# Substitutions in a nanobody designed against a DUF4911 domain-containing protein

The surface that the nanobody covered on its target, a DUF4911 domain-containing protein from Bdellovibrionota, was a helical face rich in aromatic side chains, bordered by strands and charged residues.

Target sequence: MSATDYKTQLWHLVLRAPKEESAFIYFQLESNEGLAFYSTLDSSLNAEYRDIELHSPISLKPEVEQFLSYLESKISLERIVDEVIEDTAHIKGHQN

Starting nanobody: QVQLQESGGGLVQAGDSLRLSCAASGRTFGIAFMGWFRQAPGKEREFVAGITPDSGSEHYADFVKGRFTISRDNVKNTVYLQMNSLKPEDTAVYYCAALVIDEDGGRDTPHMYWGQGTQVTVSS

Predicted starting complex, target first:
């Protein structure tokens, strides 16, 4: 992989919250369109909590951090995955 | 499917109170997380308050600072926002919102529903 544009990097987060607080998180995510793509991970294995996966362009990291800090101040929230990954849709170079 | 109708907006003076109501139609009100958002001209929509289906938790934006109170009446399928000590910066269209979670397939699928909004104008 050559020097892939660092603009294709994503902040990958998995947030764990008590099940009863997940609606508030979804409420906030739905009202902040464009901040991150999110989905719930399979919760059938862990009925008492929810793991919510987020992907956000790294360029939005300051905005996402403010959003997360707000949530962490209001509810019990744990970042169980916090990493920067490459957006695989942009890694595909056809140079040989 | 949830339909939401806000009422109670109007023109008031700084320091006044208003009570907003949001009537919901549909049989999912009792399982919905209900809340209020607001949007001033030229600004992004922002969260004001939210309340769980069982009224076990209430959530407020920091700017509320105890001035607003959310409540719900599951018999009347209505959520309220009591707004006290209103300031000119509270001027906005206030939207009722409902979040219903579909748990089919072993995961949560949230669905958000919005009212058409009610205008609150606070003059100095």

Target Ala23, Phe24, Tyr26 and Phe27 formed the center of this surface, with Glu21, Glu30, Tyr38, Arg50 and Lys74 around it. Residues are numbered sequentially along each chain, not by an antibody scheme.

All structures and changes in binding were predicted by computer, and none was measured in the laboratory. Each round introduced substitutions into the best nanobody so far, called the template, and compared the result with it.

## Round 1

Phe33Leu and Gly35Arg, both in CDR1, were together predicted to be severely damaging. No reliable pose emerged. Binder Phe33 had rested on target Ala23, Phe24 and Phe27, and Gly35 had just grazed Phe27. Leucine offers less surface than phenylalanine, and arginine may have forced bulk and charge against a nonpolar patch. The starting design remained the template.

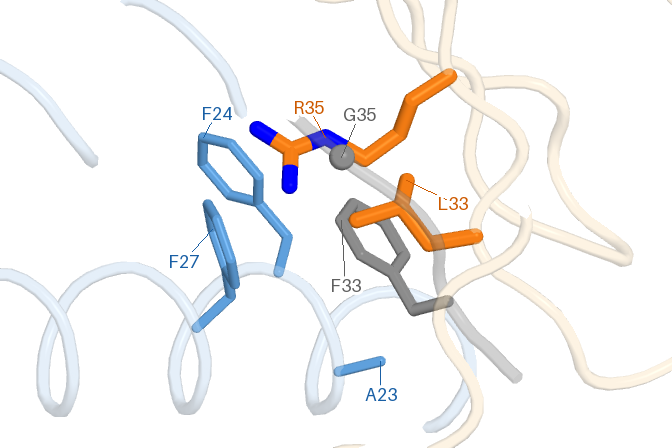
Phe33Leu and Gly35Arg with target Ala23, Phe24 and Phe27, showing old side chains in gray, new ones in orange and target residues in blue. Here and below, any dashes link polar atoms that lie close in one sampled model; the text counts only contacts that most of the models share.

## Round 2

The CDR3 pair Asp108Glu and Met112Leu was predicted to be tolerated, with no clear gain, and was not retained. The longer Glu108 kept the hydrogen bond to target Tyr26 and the salt bridge to Arg50, while its packing moved from Tyr26 to Leu45. Binder Leu112 preserved contact with target Phe27 and Glu30 and added Ser31, whose backbone also gained a hydrogen bond from binder Arg45. Both substitutions conserved the original chemistry.

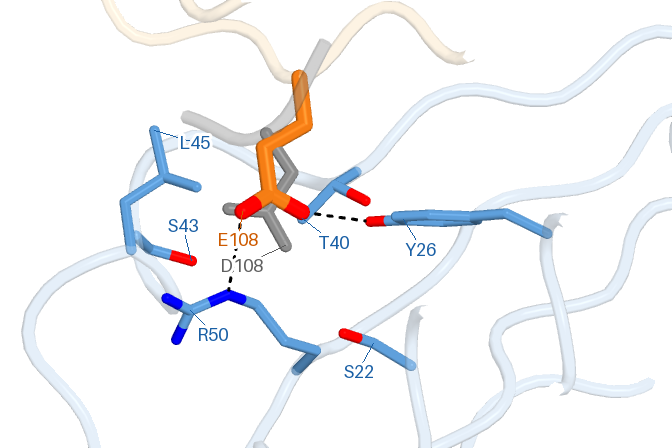
Asp108Glu with target Tyr26, Leu45, Arg50 and nearby residues.

## Round 3

Combining Gly35His with Ser57Asn in CDR2 was predicted to be highly damaging. The complex could not be modelled with confidence. The original glycine and serine had only brushed target Phe27 and Glu21, respectively. An imidazole ring may not fit where glycine had no side chain, although the asparagine could also have contributed.

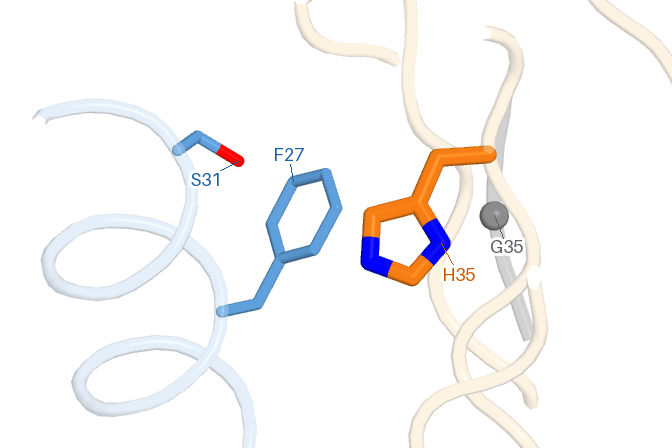
Gly35His with target Phe27 and Ser31.

## Round 4

Gly35Trp, Leu99Tyr and Met112Val gave a variant in which the predicted damage was severe. Again there was no dependable pose. All three binder positions had bordered target Phe27, with Leu99 of CDR3 also lying against Ala23 and Tyr26. Two added aromatic rings plausibly overfilled this space, while valine had less reach than methionine.

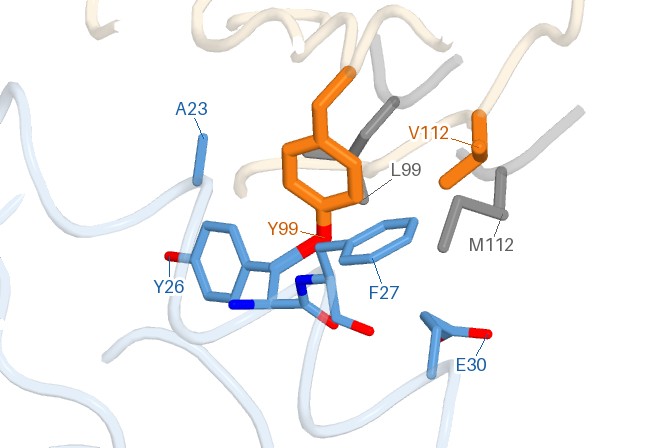
Leu99Tyr and Met112Val with target Ala23, Tyr26, Phe27 and Glu30.

## Round 5

Three CDR3 substitutions, Ile101Trp, Asp108Tyr and Pro110Met, were predicted to be damaging. Binder Trp101 gave up the packing on target Ala23 and Tyr26 and merely skimmed Arg50. Tyr108 lost the aspartate's hydrogen bond and salt bridge, only grazing target Ser43, and Met110 kept Tyr26 but not Tyr38. The larger side chains apparently fitted less closely around target Tyr26.

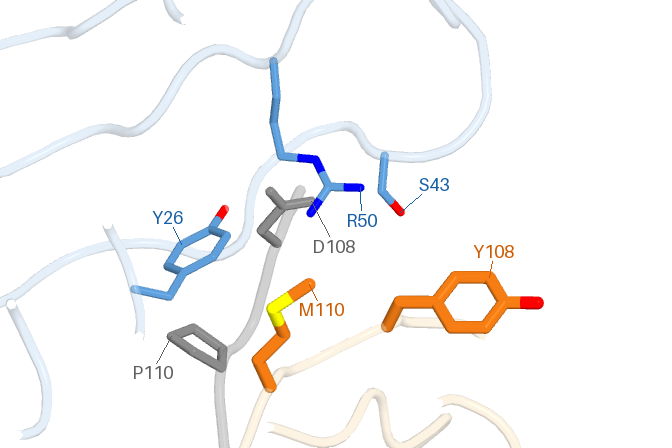
Asp108Tyr and Pro110Met with target Tyr26, Ser43 and Arg50, the old binder superimposed on the new pose.

## Round 6

Together, Gly35Met, His59Tyr and Arg107His were predicted to be strongly damaging. Binder Met35 packed against target Phe27, but binder Phe33 lost that ring, suggesting competition for the same space. In CDR2, Tyr59 kept target Phe24 and reached Ile75 but lacked the histidine's hydrogen bond to Glu21. Position 107 of CDR3 stayed peripheral. Binder Phe47 and Met112 also lost target Gln28 and Glu30, respectively.

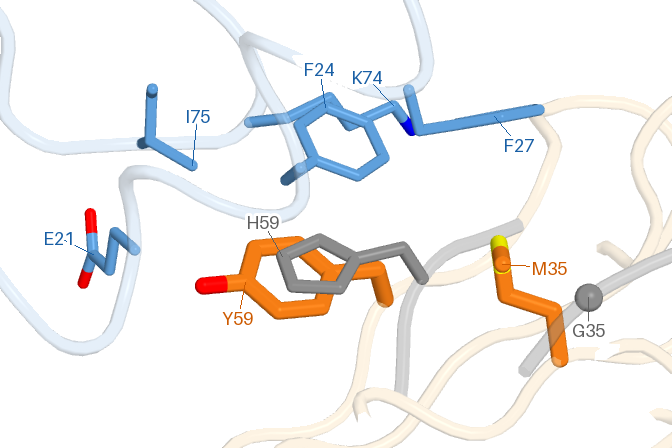
His59Tyr and Gly35Met with target Glu21, Phe24, Phe27, Lys74 and Ile75.

## Round 7

Pro53Val, Asp108Glu and Pro110His were predicted to be advantageous, and this variant became the template. Binder His110 preserved the proline's packing on target Tyr26 and Tyr38 and added a hydrogen bond to Tyr38, as suits a ring with polar nitrogens. Glu108 made only slight contacts, without the salt bridge to target Arg50, and CDR2 position 53 had no stable contact before or after. Binder Arg45 bonded to the backbone of target Ser31, as in round 2. His110 was the likeliest source of the gain, but was not tested alone.

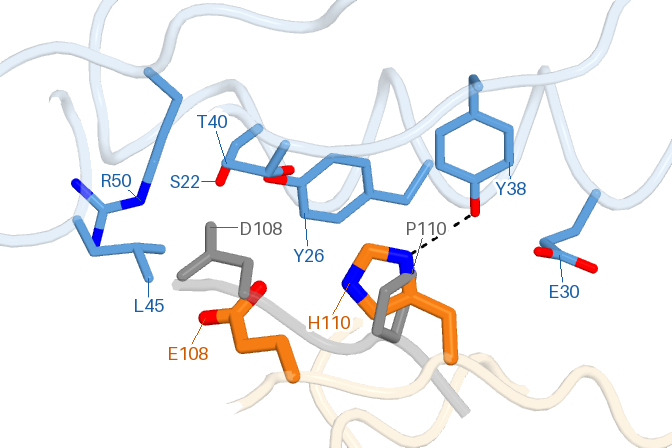
Pro110His and Asp108Glu with target Tyr26, Tyr38, Arg50 and surrounding residues.

## Round 8

The set Ser57Asn, Ala97Leu and Leu99Asn was predicted to be very damaging. Binder Asn57 formed a hydrogen bond to target Glu21, and Leu97 of CDR3 touched Phe27 as alanine had. Asn99 bonded to the backbone of target Ala23 but left Tyr26 and Phe27, while binder His110 lost its bond to target Tyr38. The new polar contacts apparently could not replace nonpolar packing at the center.

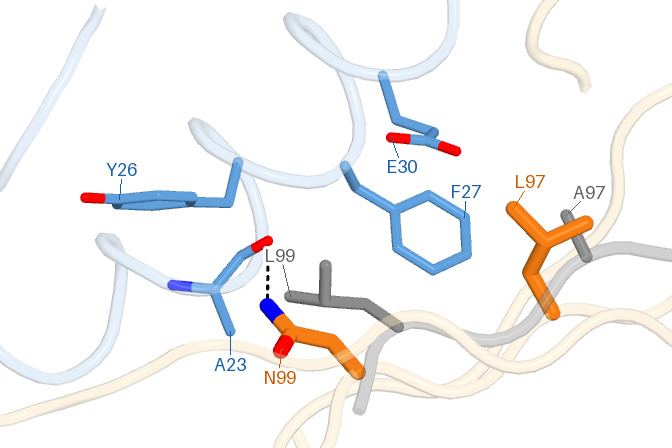
Leu99Asn and Ala97Leu with target Ala23, Tyr26, Phe27 and Glu30.

## Round 9

Gly35Met and Arg107His, this time without His59Tyr, were predicted to be severely damaging. No credible pose was obtained. Binder Arg107 had no stable target contact in the template, so crowding of target Phe27 by the methionine was the more plausible cause.

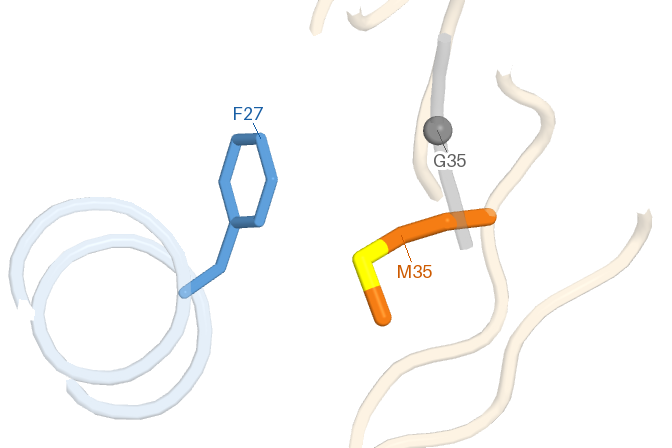
Gly35Met with target Phe27.

## Round 10

For Leu99His with Ile101Thr, the prediction was heavy damage. Binder His99 still lay against target Ala23, Tyr26 and Phe27, but the smaller Thr101 lost Tyr26, and binder His110 detached from target Tyr38. Glu108 gained a salt bridge to target Arg50 without rescuing the variant. Making both CDR3 positions more polar probably loosened the loop's fit on the aromatic surface.

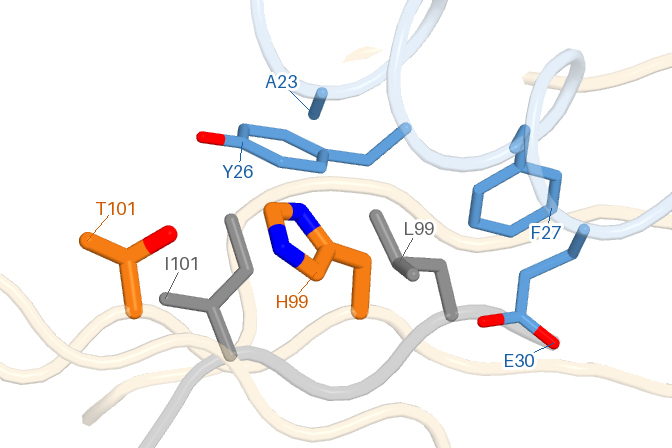
Leu99His and Ile101Thr with target Ala23, Tyr26, Phe27 and Glu30.

## Round 11

Ser57Phe paired with Leu99Ile was predicted to be damaging. Binder Phe57, like serine, scarcely reached target Glu21, and Ile99 kept all of leucine's partners. Binder Met112 lost target Ser31, but Glu108 gained polar contacts with target Tyr26 and Arg50. These contacts did not readily explain the decline, though isoleucine's branching near the backbone may have fitted less well.

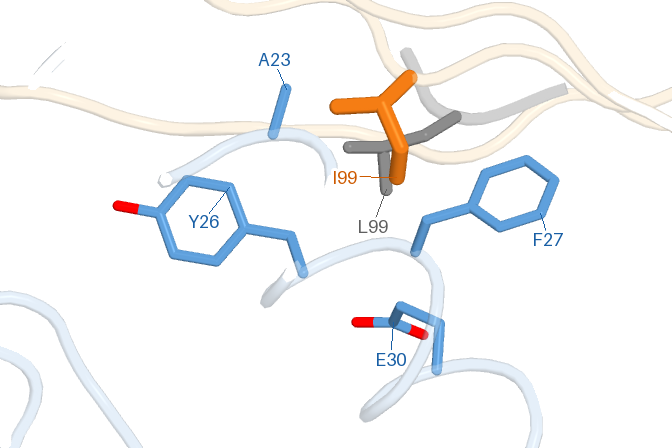
Leu99Ile with target Ala23, Tyr26, Phe27 and Glu30.

## Round 12

Leu99Arg, Arg107Lys and Glu108Asp were jointly predicted to be highly damaging. The model found no convincing pose. Binder positions 107 and 108 had made little or no target contact and kept their charges. Suspicion therefore fell on Arg99, a long, charged side chain where leucine had nestled among target Ala23, Tyr26 and Phe27.

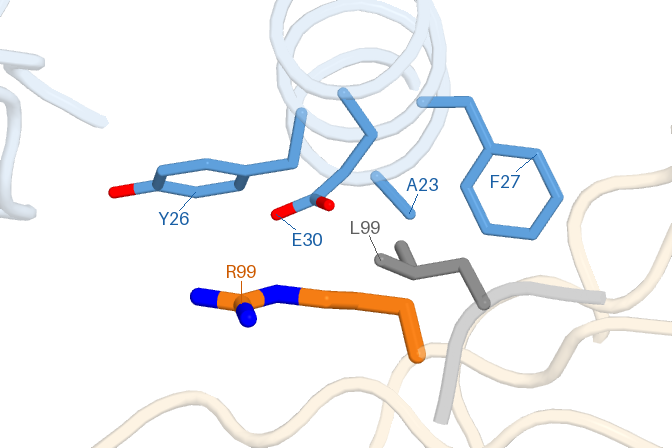
Leu99Arg with target Ala23, Tyr26, Phe27 and Glu30.

## Round 13

The substitutions Phe33Ile and Leu99Lys were predicted to be damaging. Binder Ile33 retained phenylalanine's partners. Lys99 lost target Ala23 but stayed on Tyr26 and Phe27, forming a salt bridge with Glu30 and a hydrogen bond with Tyr38. Binder His110 no longer packed on target Tyr38, although Glu103 and Glu108 gained polar contacts. Lysine's flexible chain seemed to find partners for its charge, but poorer nonpolar packing may have outweighed them.

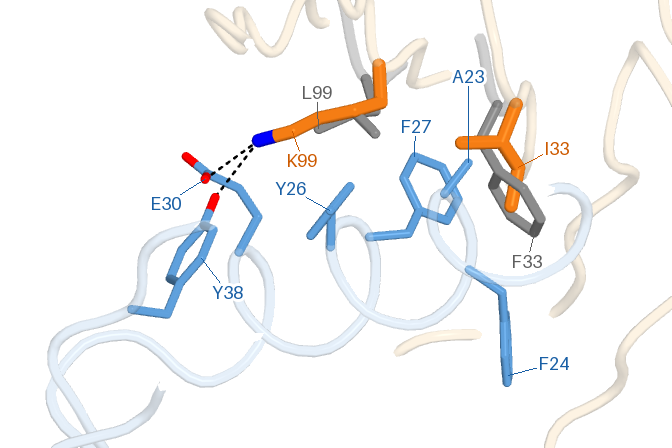
Leu99Lys and Phe33Ile with target Ala23, Phe24, Tyr26, Phe27, Glu30 and Tyr38.

## Round 14

With Gly35Thr and Leu99Ile, the predicted effect was strongly damaging. Binder Thr35 pressed on target Phe27, binder Ala97 lost that ring, and Ile99 kept it but lost target Ala23 and Tyr26. Since Ile99 had held those contacts in round 11, even a small side chain at position 35 may have disturbed the packing.

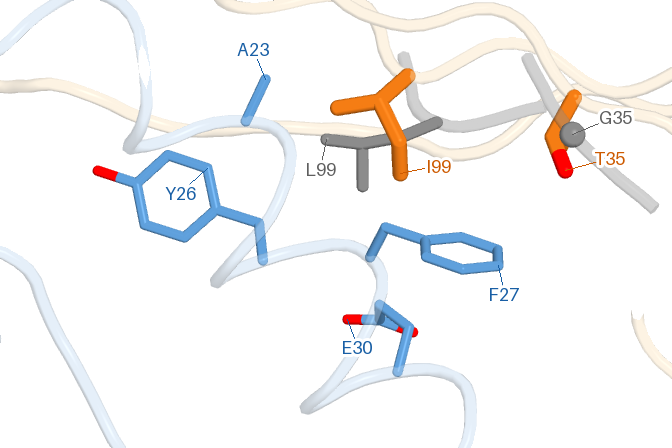
Leu99Ile and Gly35Thr with target Ala23, Tyr26, Phe27 and Glu30.

## Round 15

Leu99Ser, Ile101Leu and Gly106Asp, all in CDR3, were predicted to be severely damaging. The short Ser99 retained only target Phe27, Leu101 lost Tyr26, and binder His110 separated from target Tyr38. Asp106 came lightly against target Asp42 and Leu45, bringing like charges together. The loss of packing around Tyr26 offered the simplest explanation.

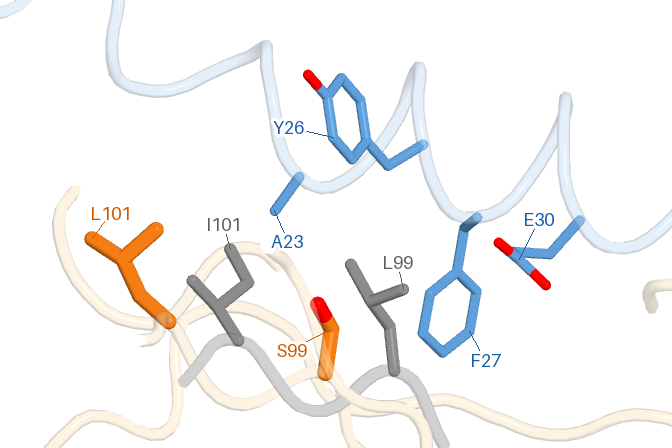
Leu99Ser and Ile101Leu with target Ala23, Tyr26, Phe27 and Glu30.

## Round 16

Arg107Gly and Met112Leu were predicted to be tolerated, and the template stayed unchanged. Neither arginine nor glycine at binder position 107 engaged the target consistently. Leu112 matched methionine's contacts with target Phe27, Glu30 and Ser31, suggesting that either nonpolar side chain suited this site.

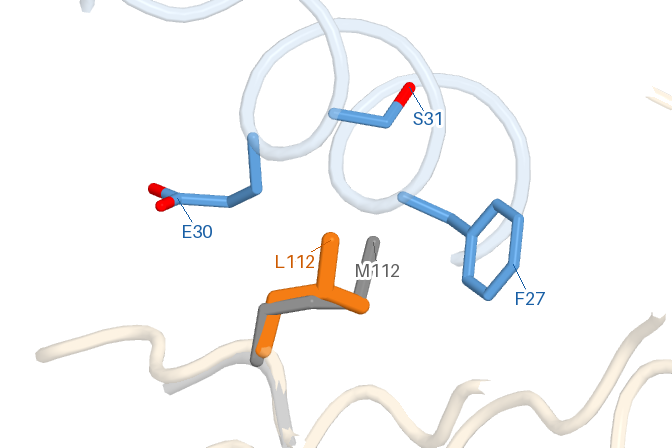
Met112Leu with target Phe27, Glu30 and Ser31.

## Round 17

The combination of Phe29Ser, Val100Thr and Met112Leu was predicted to be essentially neutral and was not carried forward. Binder positions 29 in CDR1 and 100 in CDR3 lacked stable target contacts before and after, which probably explained their tolerance of polar residues. Leu112 again reproduced methionine's packing.

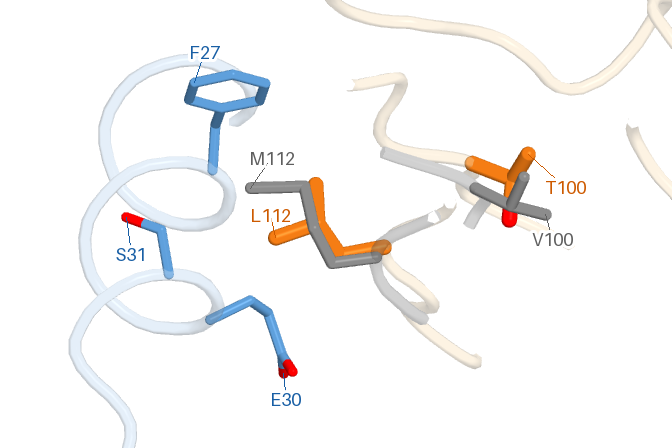
Met112Leu and Val100Thr with target Phe27, Glu30 and Ser31.

## Round 18

Ser57Ile with Val100Thr was predicted to be advantageous, and both entered the template. Where serine had hardly touched target Glu21, binder Ile57 packed against Glu20 and Glu21, presumably along the nonpolar parts of their side chains. Thr100 stayed out of contact and had belonged to a neutral set in round 17, so isoleucine probably supplied the gain.

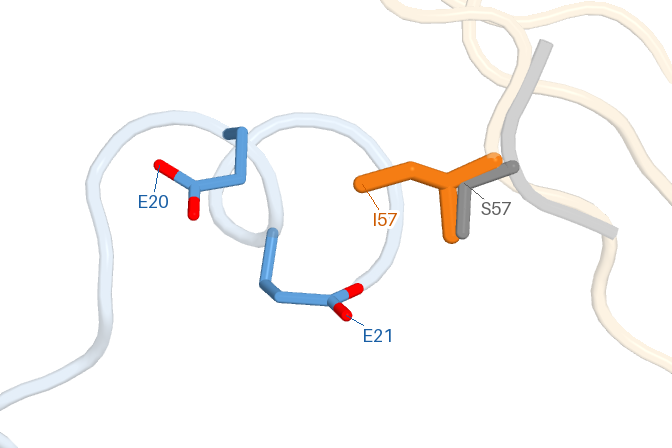
Ser57Ile with target Glu20 and Glu21.

## The best design and the preferences of the target

The best design came from round 18 and carried Pro53Val, Ser57Ile, Val100Thr, Asp108Glu and Pro110His. Its interface was modelled with confidence, and it was predicted to bind far better than the starting nanobody.

Final nanobody: QVQLQESGGGLVQAGDSLRLSCAASGRTFGIAFMGWFRQAPGKEREFVAGITVDSGIEHYADFVKGRFTISRDNVKNTVYLQMNSLKPEDTAVYYCAALTIDEDGGRETHHMYWGQGTQVTVSS

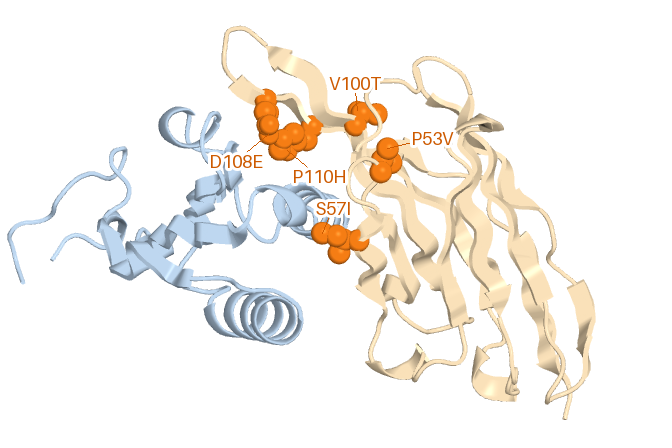
The final complex, with the target in pale blue, the binder in pale orange and side chains that differ from the start as orange spheres.

The predictions favored a close, nonpolar enclosure of target Phe27 and its helical neighbors. Binder Phe33, Ala97, Leu99 and Met112 supplied it, together with framework Phe37 and Phe47, while Ile101 covered target Tyr26. Leucine served as well as methionine at position 112.

At the rim, the predictions favored histidine at binder position 110, packing on target Tyr26 and Tyr38 and bonding to the latter, and isoleucine at position 57 against target Glu20 and Glu21. Binder His59 kept its hydrogen bond to target Glu21, and Asp62 its salt bridge to Lys74. Binder Glu108 rested on target Leu45, and a salt bridge to Arg50 appeared dispensable.

The predictions disfavored every variant that added a side chain at binder Gly35 or replaced Leu99 or Ile101, although these changes always came with others. Extra hydrogen bonds and salt bridges did not compensate when the central packing suffered. The favored pattern was to leave room for target Phe27, keep its surroundings nonpolar and add contacts at the edges.